# Shaping a nanobody against a peptidase M23 domain

The surface this nanobody covers is made mostly of loops, with exposed hydrophobic side chains among several arginines and an aspartate. It belongs to a peptidase M23 domain-containing protein from Streptosporangiales. All structures and outcomes here are computed predictions, plausible but never checked by measurement.

Target sequence: MKTLGKILTTATATALGGTVLATAPPASAAVRTNMSSALYVGGGGRITCGFDGYSSTPGRHEGIDIARRIGADVRALTAGRLIYVARGYTGRAGLSTIAVYNAALNKTVIYLHTAPRSSLRVGQTIRRGQVIADESWHGVSSSRSAHTHVEMRLGRQTHAAKSVGDPHLDNPNPTRFWNSQGYNVR

Starting nanobody: DVQLVESGGGLVQAGGSLRLSCAASGFTGSPYLMYWGRQAPGKGREWVSGIFISSGNTAYASSVKGRFTISRDNAKNTLYLQMNNLKPEDTALYYCARIDPGDDDFDYYEYWGQGTQVTVSS

Folding the sequences together gives this model.
Amino acid sequence: MKTLGKILTTATATALGGTVLATAPPASAAVRTNMSSALYVGGGGRITCGFDGYSSTPGRHEGIDIARRIGADVRALTAGRLIYVARGYTGRAGLSTIAVYNAALNKTVIYLHTAPRSSLRVGQTIRRGQVIADESWHGVSSSRSAHTHVEMRLGRQTHAAKSVGDPHLDNPNPTRFWNSQGYNVR
Amino acid sequence: DVQLVESGGGLVQAGGSLRLSCAASGFTGSPYLMYWGRQAPGKGREWVSGIFISSGNTAYASSVKGRFTISRDNAKNTLYLQMNNLKPEDTALYYCARIDPGDDDFDYYEYWGQGTQVTVSS
């Protein structure tokens, strides 16, 4: 019975500063989940563009693009508070944004191009793994390029950093952050 | 043969309402997404509203949110657009579209209807 009590001591959760919006992996074995699988219910996502991974697009990529299929259920990769939602619509002019701020980490995870679930309200608590959107192409010119752009921003941020056409990277390489959250960037 | 047929367009005075229908036939599987678009004279195509079939999640262009409602009758395989408080700016050819699974997870087919005309007089 108390095996869980030893490894799930409340002191570890309390050390993260009150509300448990982020969890550390167990100390005994840090087995990471592929980020591309964890982003979608049922797994099966694939990274289509990594951080700073543009090869022929002008600018520098500020996040990670992951695709599964139009309408796939998108999960939050980190817990936090929903601080911003722009719902957008399909096509170039219809950029959508979901911003989930984790105060304990002082970082915001931003999801672009999705169709945000209609139930999302700014101020709500978002749990890790909670379904927050459908994969779409909001702000992308063609449905053939549907994907979810996932971006880690330092501090409290409502908007993604500009990627296309911007030679300056605003975000640090997010790999250590994603690893710390239990994900391989794959 | 697969087919999307829009109906319910017409001439209406500003402030009026119309209900568009899109009947789908010949399809053997469920789509990922169905949506309405429109094209006004001298303008490009504009996305209006969509519904994600598996989740039921809906989305609207800002120009129509609060006035238009998308819905679907699963039994009749028909997509609807209820348009209330119509404005002259809503005058356009309205078409429905459908995104279906393709041969694998990263492929899909897109189908369009021919459209139904909506004309809103001042």

Numbering runs sequentially along each chain, without an antibody scheme. At the start, the binder's CDR1 touches target Arg69, Ile70 and Trp137, while CDR2 gathers around target Asp134. CDR3 reaches from target Arg46 to Arg144, and framework Trp47 rests on target Tyr89 and Thr90. Each step mutates the working design, the best one so far.

## Step 1: Tyr32Met+Tyr108Glu

How would Tyr32Met+Tyr108Glu change the binder's engagement with the target? It weakens predicted engagement.

Binder Tyr32 lies against target Arg69 and Ile70, but methionine keeps only Arg69. Binder Tyr108 covers target Ile70, Ser143 and Arg144, which glutamate merely grazes. Either mutation could be responsible, and neither is kept.

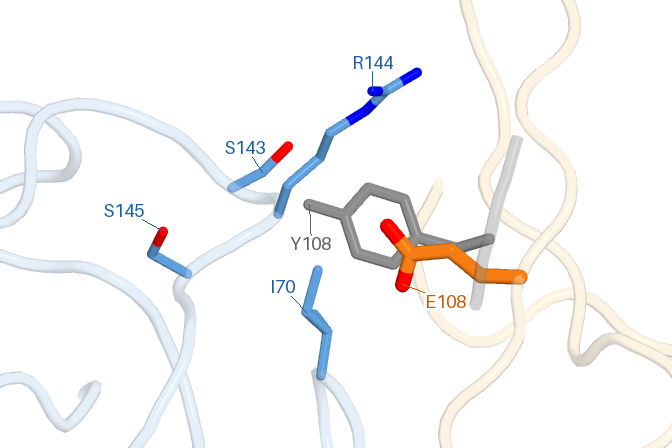
Tyr108Glu, with the old side chain in gray, the new in orange, and target Ile70, Ser143 and Arg144 in blue. Throughout, dashed lines are the polar contacts of just the one model drawn; only those that persist from model to model count as bonds in the text.

## Step 2: Ile99Trp+Tyr108Asn

Is binding lower or higher after Ile99Trp+Tyr108Asn? Far lower, by prediction.

Binder Ile99 sits against target Trp137, where a bulky tryptophan may not fit, and asparagine removes the ring at binder position 108. The variant cannot be placed reliably on the target, so its contacts are unknown. The starting design stays.

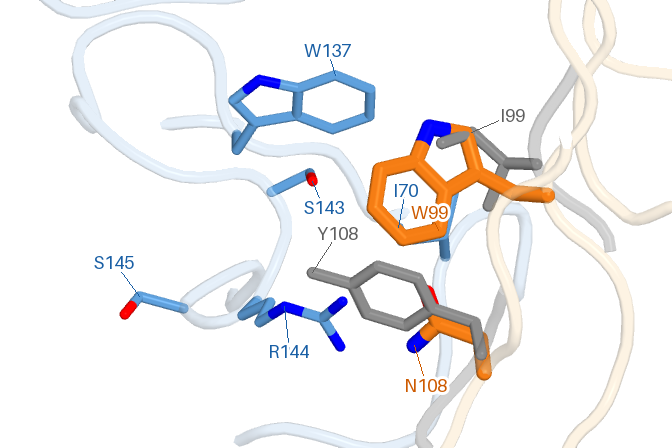
Ile99Trp+Tyr108Asn near target Ile70, Trp137, Ser143 and Arg144.

## Step 3: Phe106Gly

Which word suits the Phe106Gly variant's binding, stronger or weaker? Neither; it is predicted to be about equal.

Binder Phe106 rests on target Arg46, Ala67 and Arg68, whereas glycine only brushes Arg68. Binder Ala61 gains contact with target Tyr89, perhaps offsetting the loss. The mutation is not adopted.

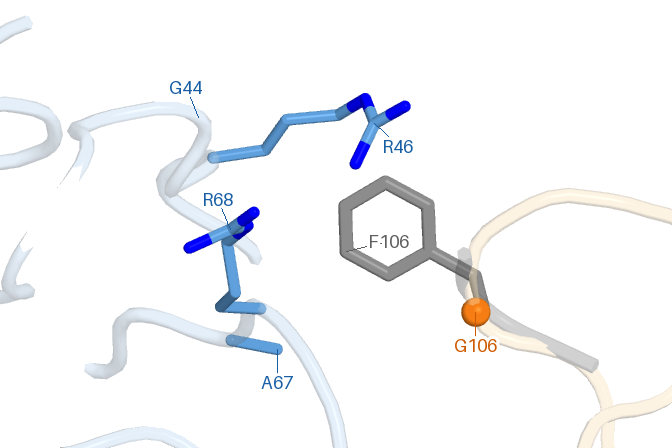
Phe106Gly beside target Arg46, Ala67 and Arg68.

## Step 4: Tyr108Asn

What does Tyr108Asn alone do to engagement? It strengthens modelled engagement.

Asparagine hardly reaches target Ile70, Ser143 and Arg144, all of which tyrosine covers, so the contacts do not explain the gain. The result does suggest that Ile99Trp drives the loss in step 2. Tyr108Asn enters the working design.

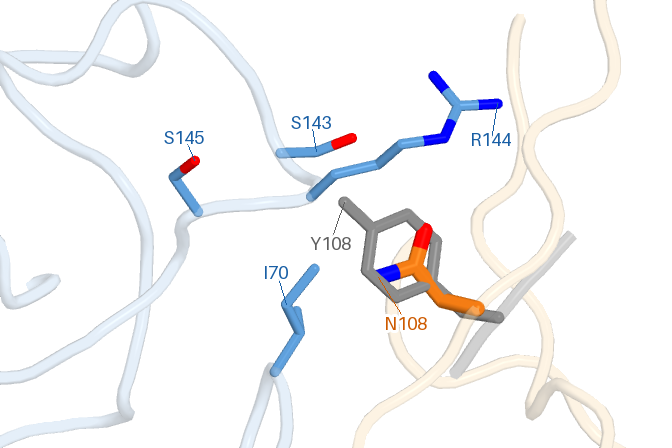
Tyr108Asn facing target Ile70, Ser143 and Arg144.

## Step 5: Tyr35Val

Does Tyr35Val leave binding lower or higher? Predicted binding is much lower.

In the working design, binder Tyr35 leans on target Trp137. With valine, no dependable binding arrangement emerges. A short, branched side chain probably cannot replace the broad contact between two aromatic residues, and Tyr35 stays.

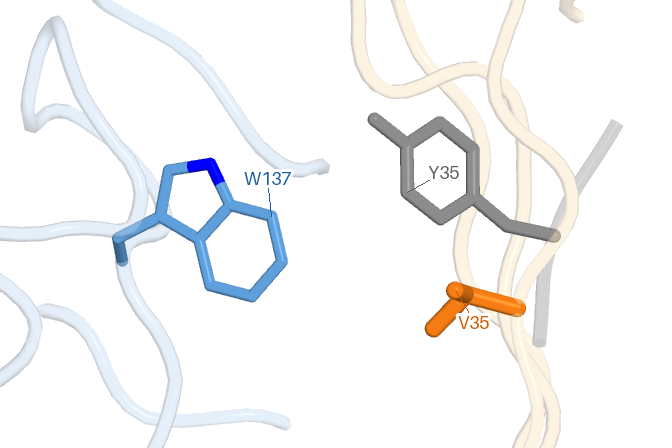
Tyr35Val next to target Trp137.

## Step 6: Phe106Gly with Asn108 present

Is binding stronger or weaker when Phe106Gly joins binder Asn108? Weaker, in the model.

Glycine again trades packing on target Arg46, Ala67 and Arg68 for a glancing touch on Arg68, now with no gain elsewhere. CDR3 may tolerate losing one aromatic ring better than two, so a mutation's effect can depend on its background. Binder Phe106 remains.

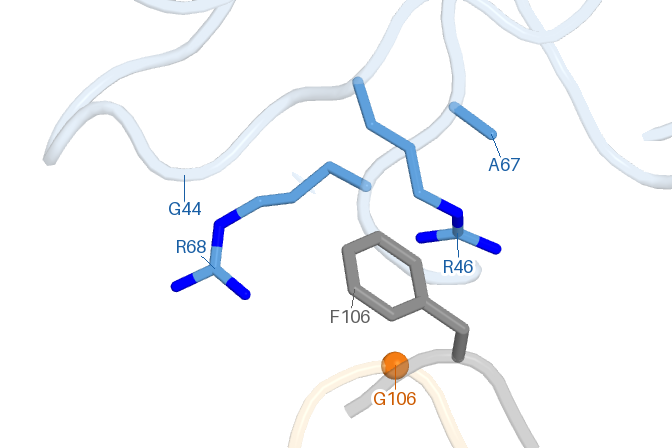
Phe106Gly with target Gly44, Arg46, Ala67 and Arg68.

## Step 7: Phe52Tyr

How would Phe52Tyr alter engagement? It leaves predicted engagement essentially unchanged.

Both rings lie against target Gly71, Ala115, Asp134 and Ser136. Tyrosine adds a hydrogen bond to Ser136, and binder Ala61 meets target Tyr89. The new bond may only repay the cost of taking polar groups out of water. The working design keeps phenylalanine.

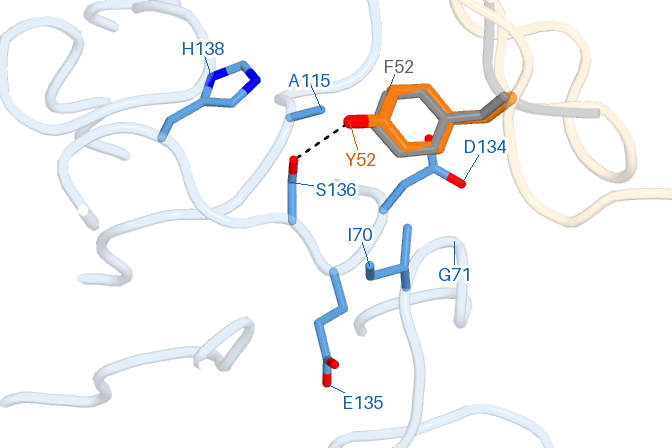
Phe52Tyr among target Gly71, Ala115, Asp134 and Ser136.

## Step 8: Leu33Ile+Ser55Phe

Is binding lower or higher with Leu33Ile+Ser55Phe? It is computed to be far lower.

Binder Leu33 touches target Trp137, and binder Ser55 hydrogen-bonds to target Asp134. Isoleucine branches closer to the backbone, while phenylalanine adds bulk and cannot make serine's side-chain bond. The variant has no trustworthy placement, and both mutations are dropped.

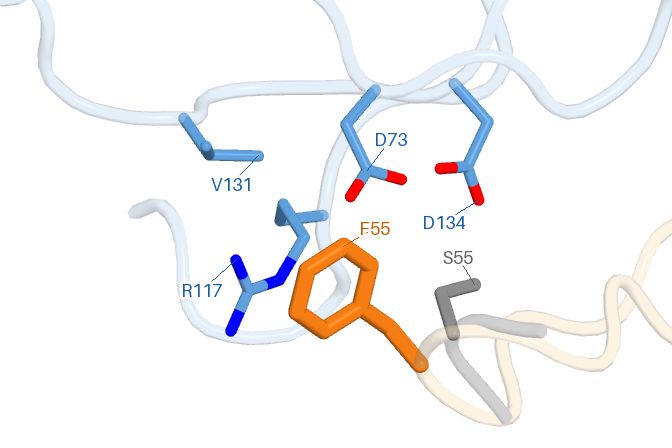
Ser55Phe near target Asp73, Arg117 and Asp134.

## Step 9: Phe52His+Phe106Trp

Stronger or weaker: which describes binding with Phe52His+Phe106Trp? Much weaker, the model predicts.

Histidine makes the ring facing target Gly71 and Ala115 smaller and more polar, while tryptophan enlarges the one beside target Arg46 and Arg68. Either could spoil the fit, but the complex is too uncertain to show how. Neither carries forward.

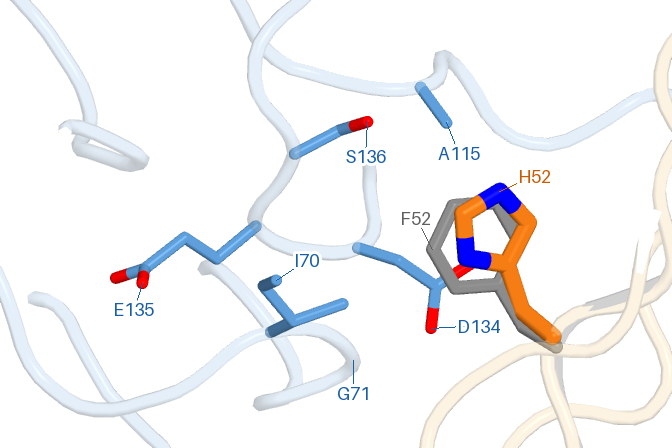
Phe52His, overlaid on the earlier design's pose, with target Gly71, Ala115 and Asp134.

## Step 10: Phe52His+Asn57Tyr

How does engagement respond to Phe52His+Asn57Tyr? Predicted engagement weakens sharply.

Binder Asn57 hydrogen-bonds to target Asp134 and the backbone of Ala115, Pro116 and Ser118, and touches Arg117. Tyrosine is unlikely to reproduce that compact amide's network, although the histidine may also contribute. No clear binding geometry survives, and the pair is discarded.

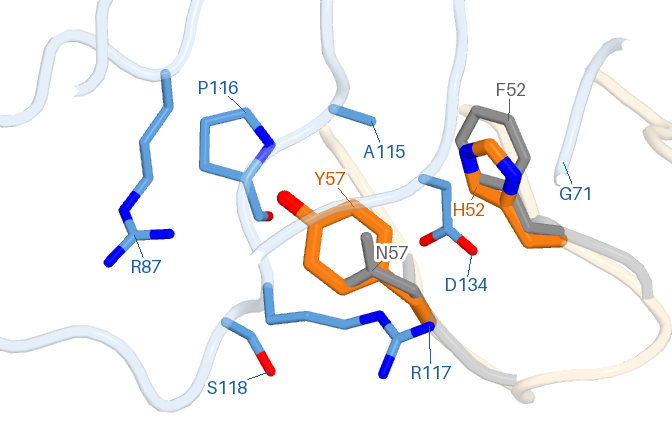
Phe52His+Asn57Tyr, overlaid on the earlier pose, with target Ala115, Pro116, Ser118 and Asp134.

## Step 11: Tyr35Val+Ser55Glu

Does binding fall or rise after Tyr35Val+Ser55Glu? It is expected to fall steeply.

Tyr35Val, beside target Trp137, already causes a large predicted loss alone. Glutamate could also repel target Asp134, the serine's partner, but this variant gives no reliable structure and cannot isolate that effect. The working design stands.

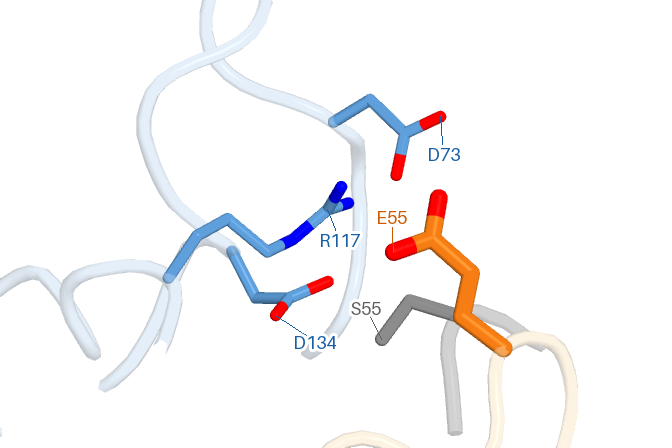
Ser55Glu, overlaid on the earlier pose, with target Asp73, Arg117 and Asp134.

## Step 12: Phe52Leu+Asp105Gly

Would you call the Phe52Leu+Asp105Gly variant's binding stronger or weaker? Far weaker, as modelled.

Leucine removes the flat ring lying over target Gly71. Glycine removes binder Asp105's salt bridge to target Arg68 and may loosen CDR3. The binder's position becomes uncertain and the two effects cannot be separated. Both mutations are set aside.

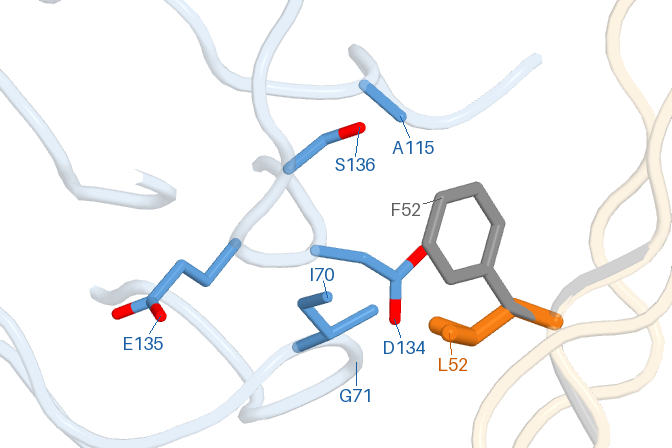
Phe52Leu, overlaid on the earlier pose, with target Gly71, Ala115 and Ser136.

## Step 13: Ser55His+Asn57Gln

What would Ser55His+Asn57Gln do to engagement? It greatly weakens computed engagement.

Binder Ser55 and Asn57 both hydrogen-bond to target Asp134. Their replacements can also donate hydrogen bonds, yet no convincing complex forms. Both are larger, which suggests that reach and geometry matter here as well as polarity. Neither is kept.

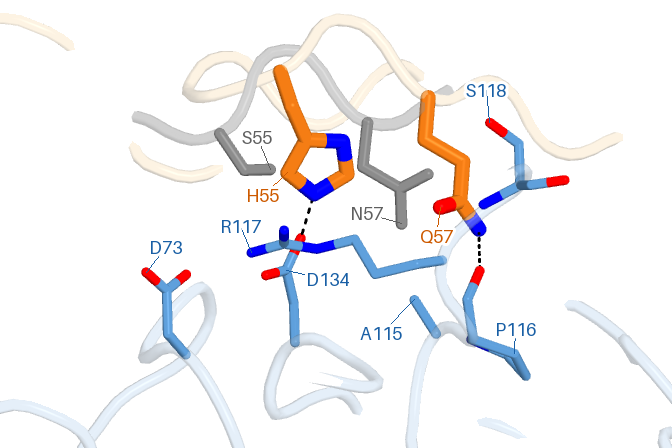
Ser55His+Asn57Gln near target Ala115, Arg117 and Asp134.

## Step 14: Ser55Asp

Is binding lower or higher after Ser55Asp? Much lower, according to the prediction.

The serine's hydrogen bond to target Asp134 pairs a donor with a negative charge. Aspartate would remove that donor and bring like charges together, a plausible reason why the model cannot settle the binder in place. Serine stays.

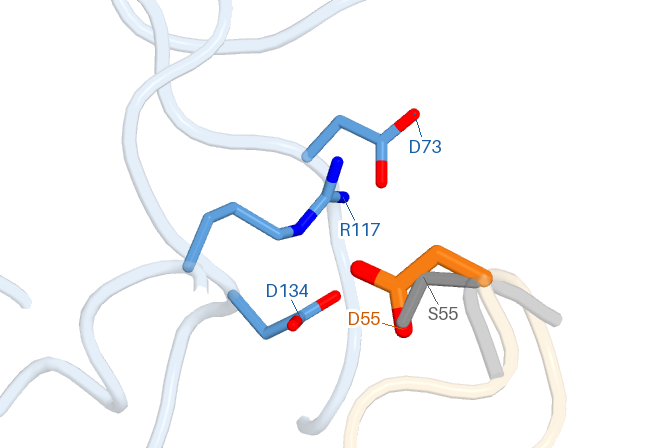
Ser55Asp, overlaid on the earlier pose, with target Asp73, Arg117 and Asp134.

## Step 15: Phe106Tyr+Asn108Phe

Which word fits binding with Phe106Tyr+Asn108Phe, stronger or weaker? Stronger, by prediction.

Binder Tyr106 still rests on target Arg46 and exchanges packing on Ala67 and Arg68 for a hydrogen bond to the Gly44 backbone. Binder Phe108 covers target Ile70, Ser143 and Arg144, which asparagine only skims, and its backbone hydrogen-bonds to Arg144.

Elsewhere, target Ile70 gains binder Ile99 as a partner and loses binder Tyr32, while binder Asp105 adds a backbone hydrogen bond to target Arg68. CDR3 seems better seated, though neither mutation can be credited alone. Both join the working design.

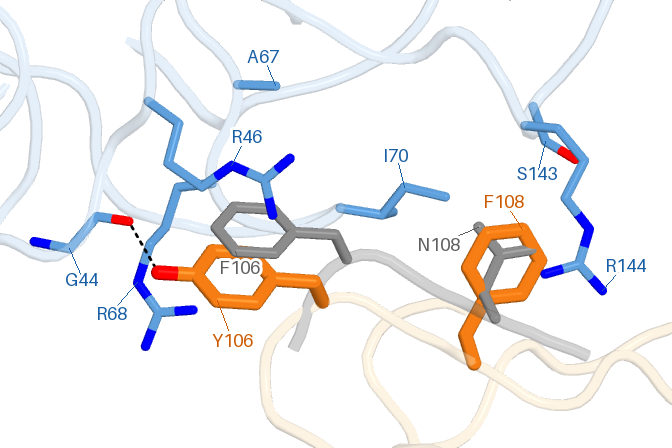
Phe106Tyr+Asn108Phe with target Gly44, Arg46, Ile70 and Arg144.

## Step 16: Phe52Asp+Ser55Thr

How would Phe52Asp+Ser55Thr affect engagement? It severely weakens predicted engagement.

Aspartate replaces the ring beside target Asp134 with a potentially repulsive charge. Threonine keeps a hydroxyl but adds a methyl where binder Ser55 now touches target Arg117 and bonds to Asp134. No firm placement emerges to distinguish these effects, and the pair is dropped.

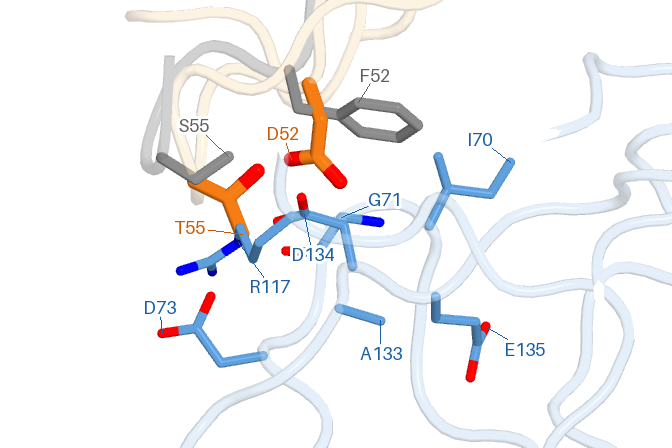
Phe52Asp+Ser55Thr, overlaid on the earlier pose, with target Gly71, Arg117 and Asp134.

## Step 17: Leu33Met+Ser54Lys

Is binding lower or higher following Leu33Met+Ser54Lys? Higher, in the model.

Binder Met33 touches target Ile70 and Trp137, just as leucine does in the working design. Neither serine nor lysine at binder position 54 makes a lasting target contact, so the contacts leave this gain unexplained. Both mutations are kept.

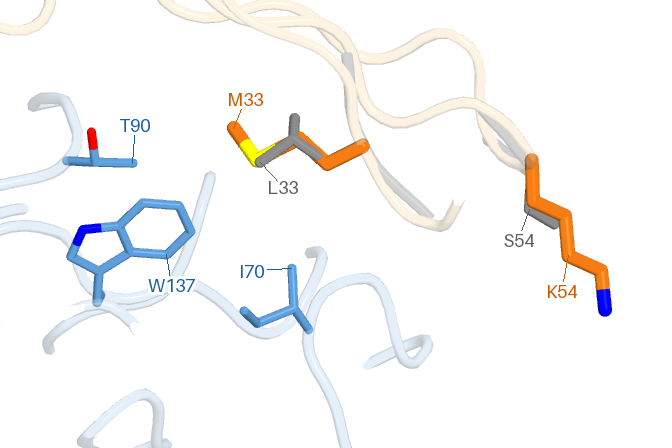
Leu33Met+Ser54Lys with target Ile70, Thr90 and Trp137.

## What this target wants from a binder

The best design carries Leu33Met+Ser54Lys+Phe106Tyr+Tyr108Phe. It is predicted to bind far better than the starting nanobody, with a confidently modelled interface.

Final sequence: DVQLVESGGGLVQAGGSLRLSCAASGFTGSPYMMYWGRQAPGKGREWVSGIFIKSGNTAYASSVKGRFTISRDNAKNTLYLQMNNLKPEDTALYYCARIDPGDDDYDFYEYWGQGTQVTVSS

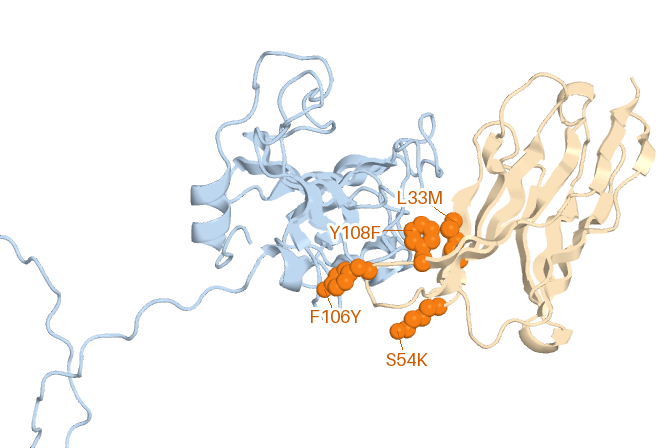
The whole final complex, with the target pale blue, the binder pale orange and side chains that differ from the start as orange spheres.

The predictions favor a precise CDR2 fit around target Asp134: phenylalanine or tyrosine at binder position 52, a small serine donor at 55, and asparagine at 57, which also bonds to the target backbone. They also favor hydrophobic cover for target Trp137 from binder Met33, Tyr35 and Ile99. Binder Trp47, never varied, holds target Tyr89 and Thr90.

In CDR3, the favored pairing is Tyr106 toward target Gly44 and Arg46, with Phe108 over target Ile70 and Arg144. A ring at 108 is no guarantee, since asparagine outperforms tyrosine there. Acidic binder residues complement this region: Asp105 and Asp107 form salt bridges to target Arg68 and Arg144, respectively, and binder Glu110 hydrogen-bonds to target Ser143.

The predictions argue most directly against aspartate at binder position 55, valine at 35, and glycine at 106 alongside Asn108. Larger residues at 55, 57 or 99, and histidine, leucine or aspartate at 52, also look best avoided, although that evidence comes from paired mutations.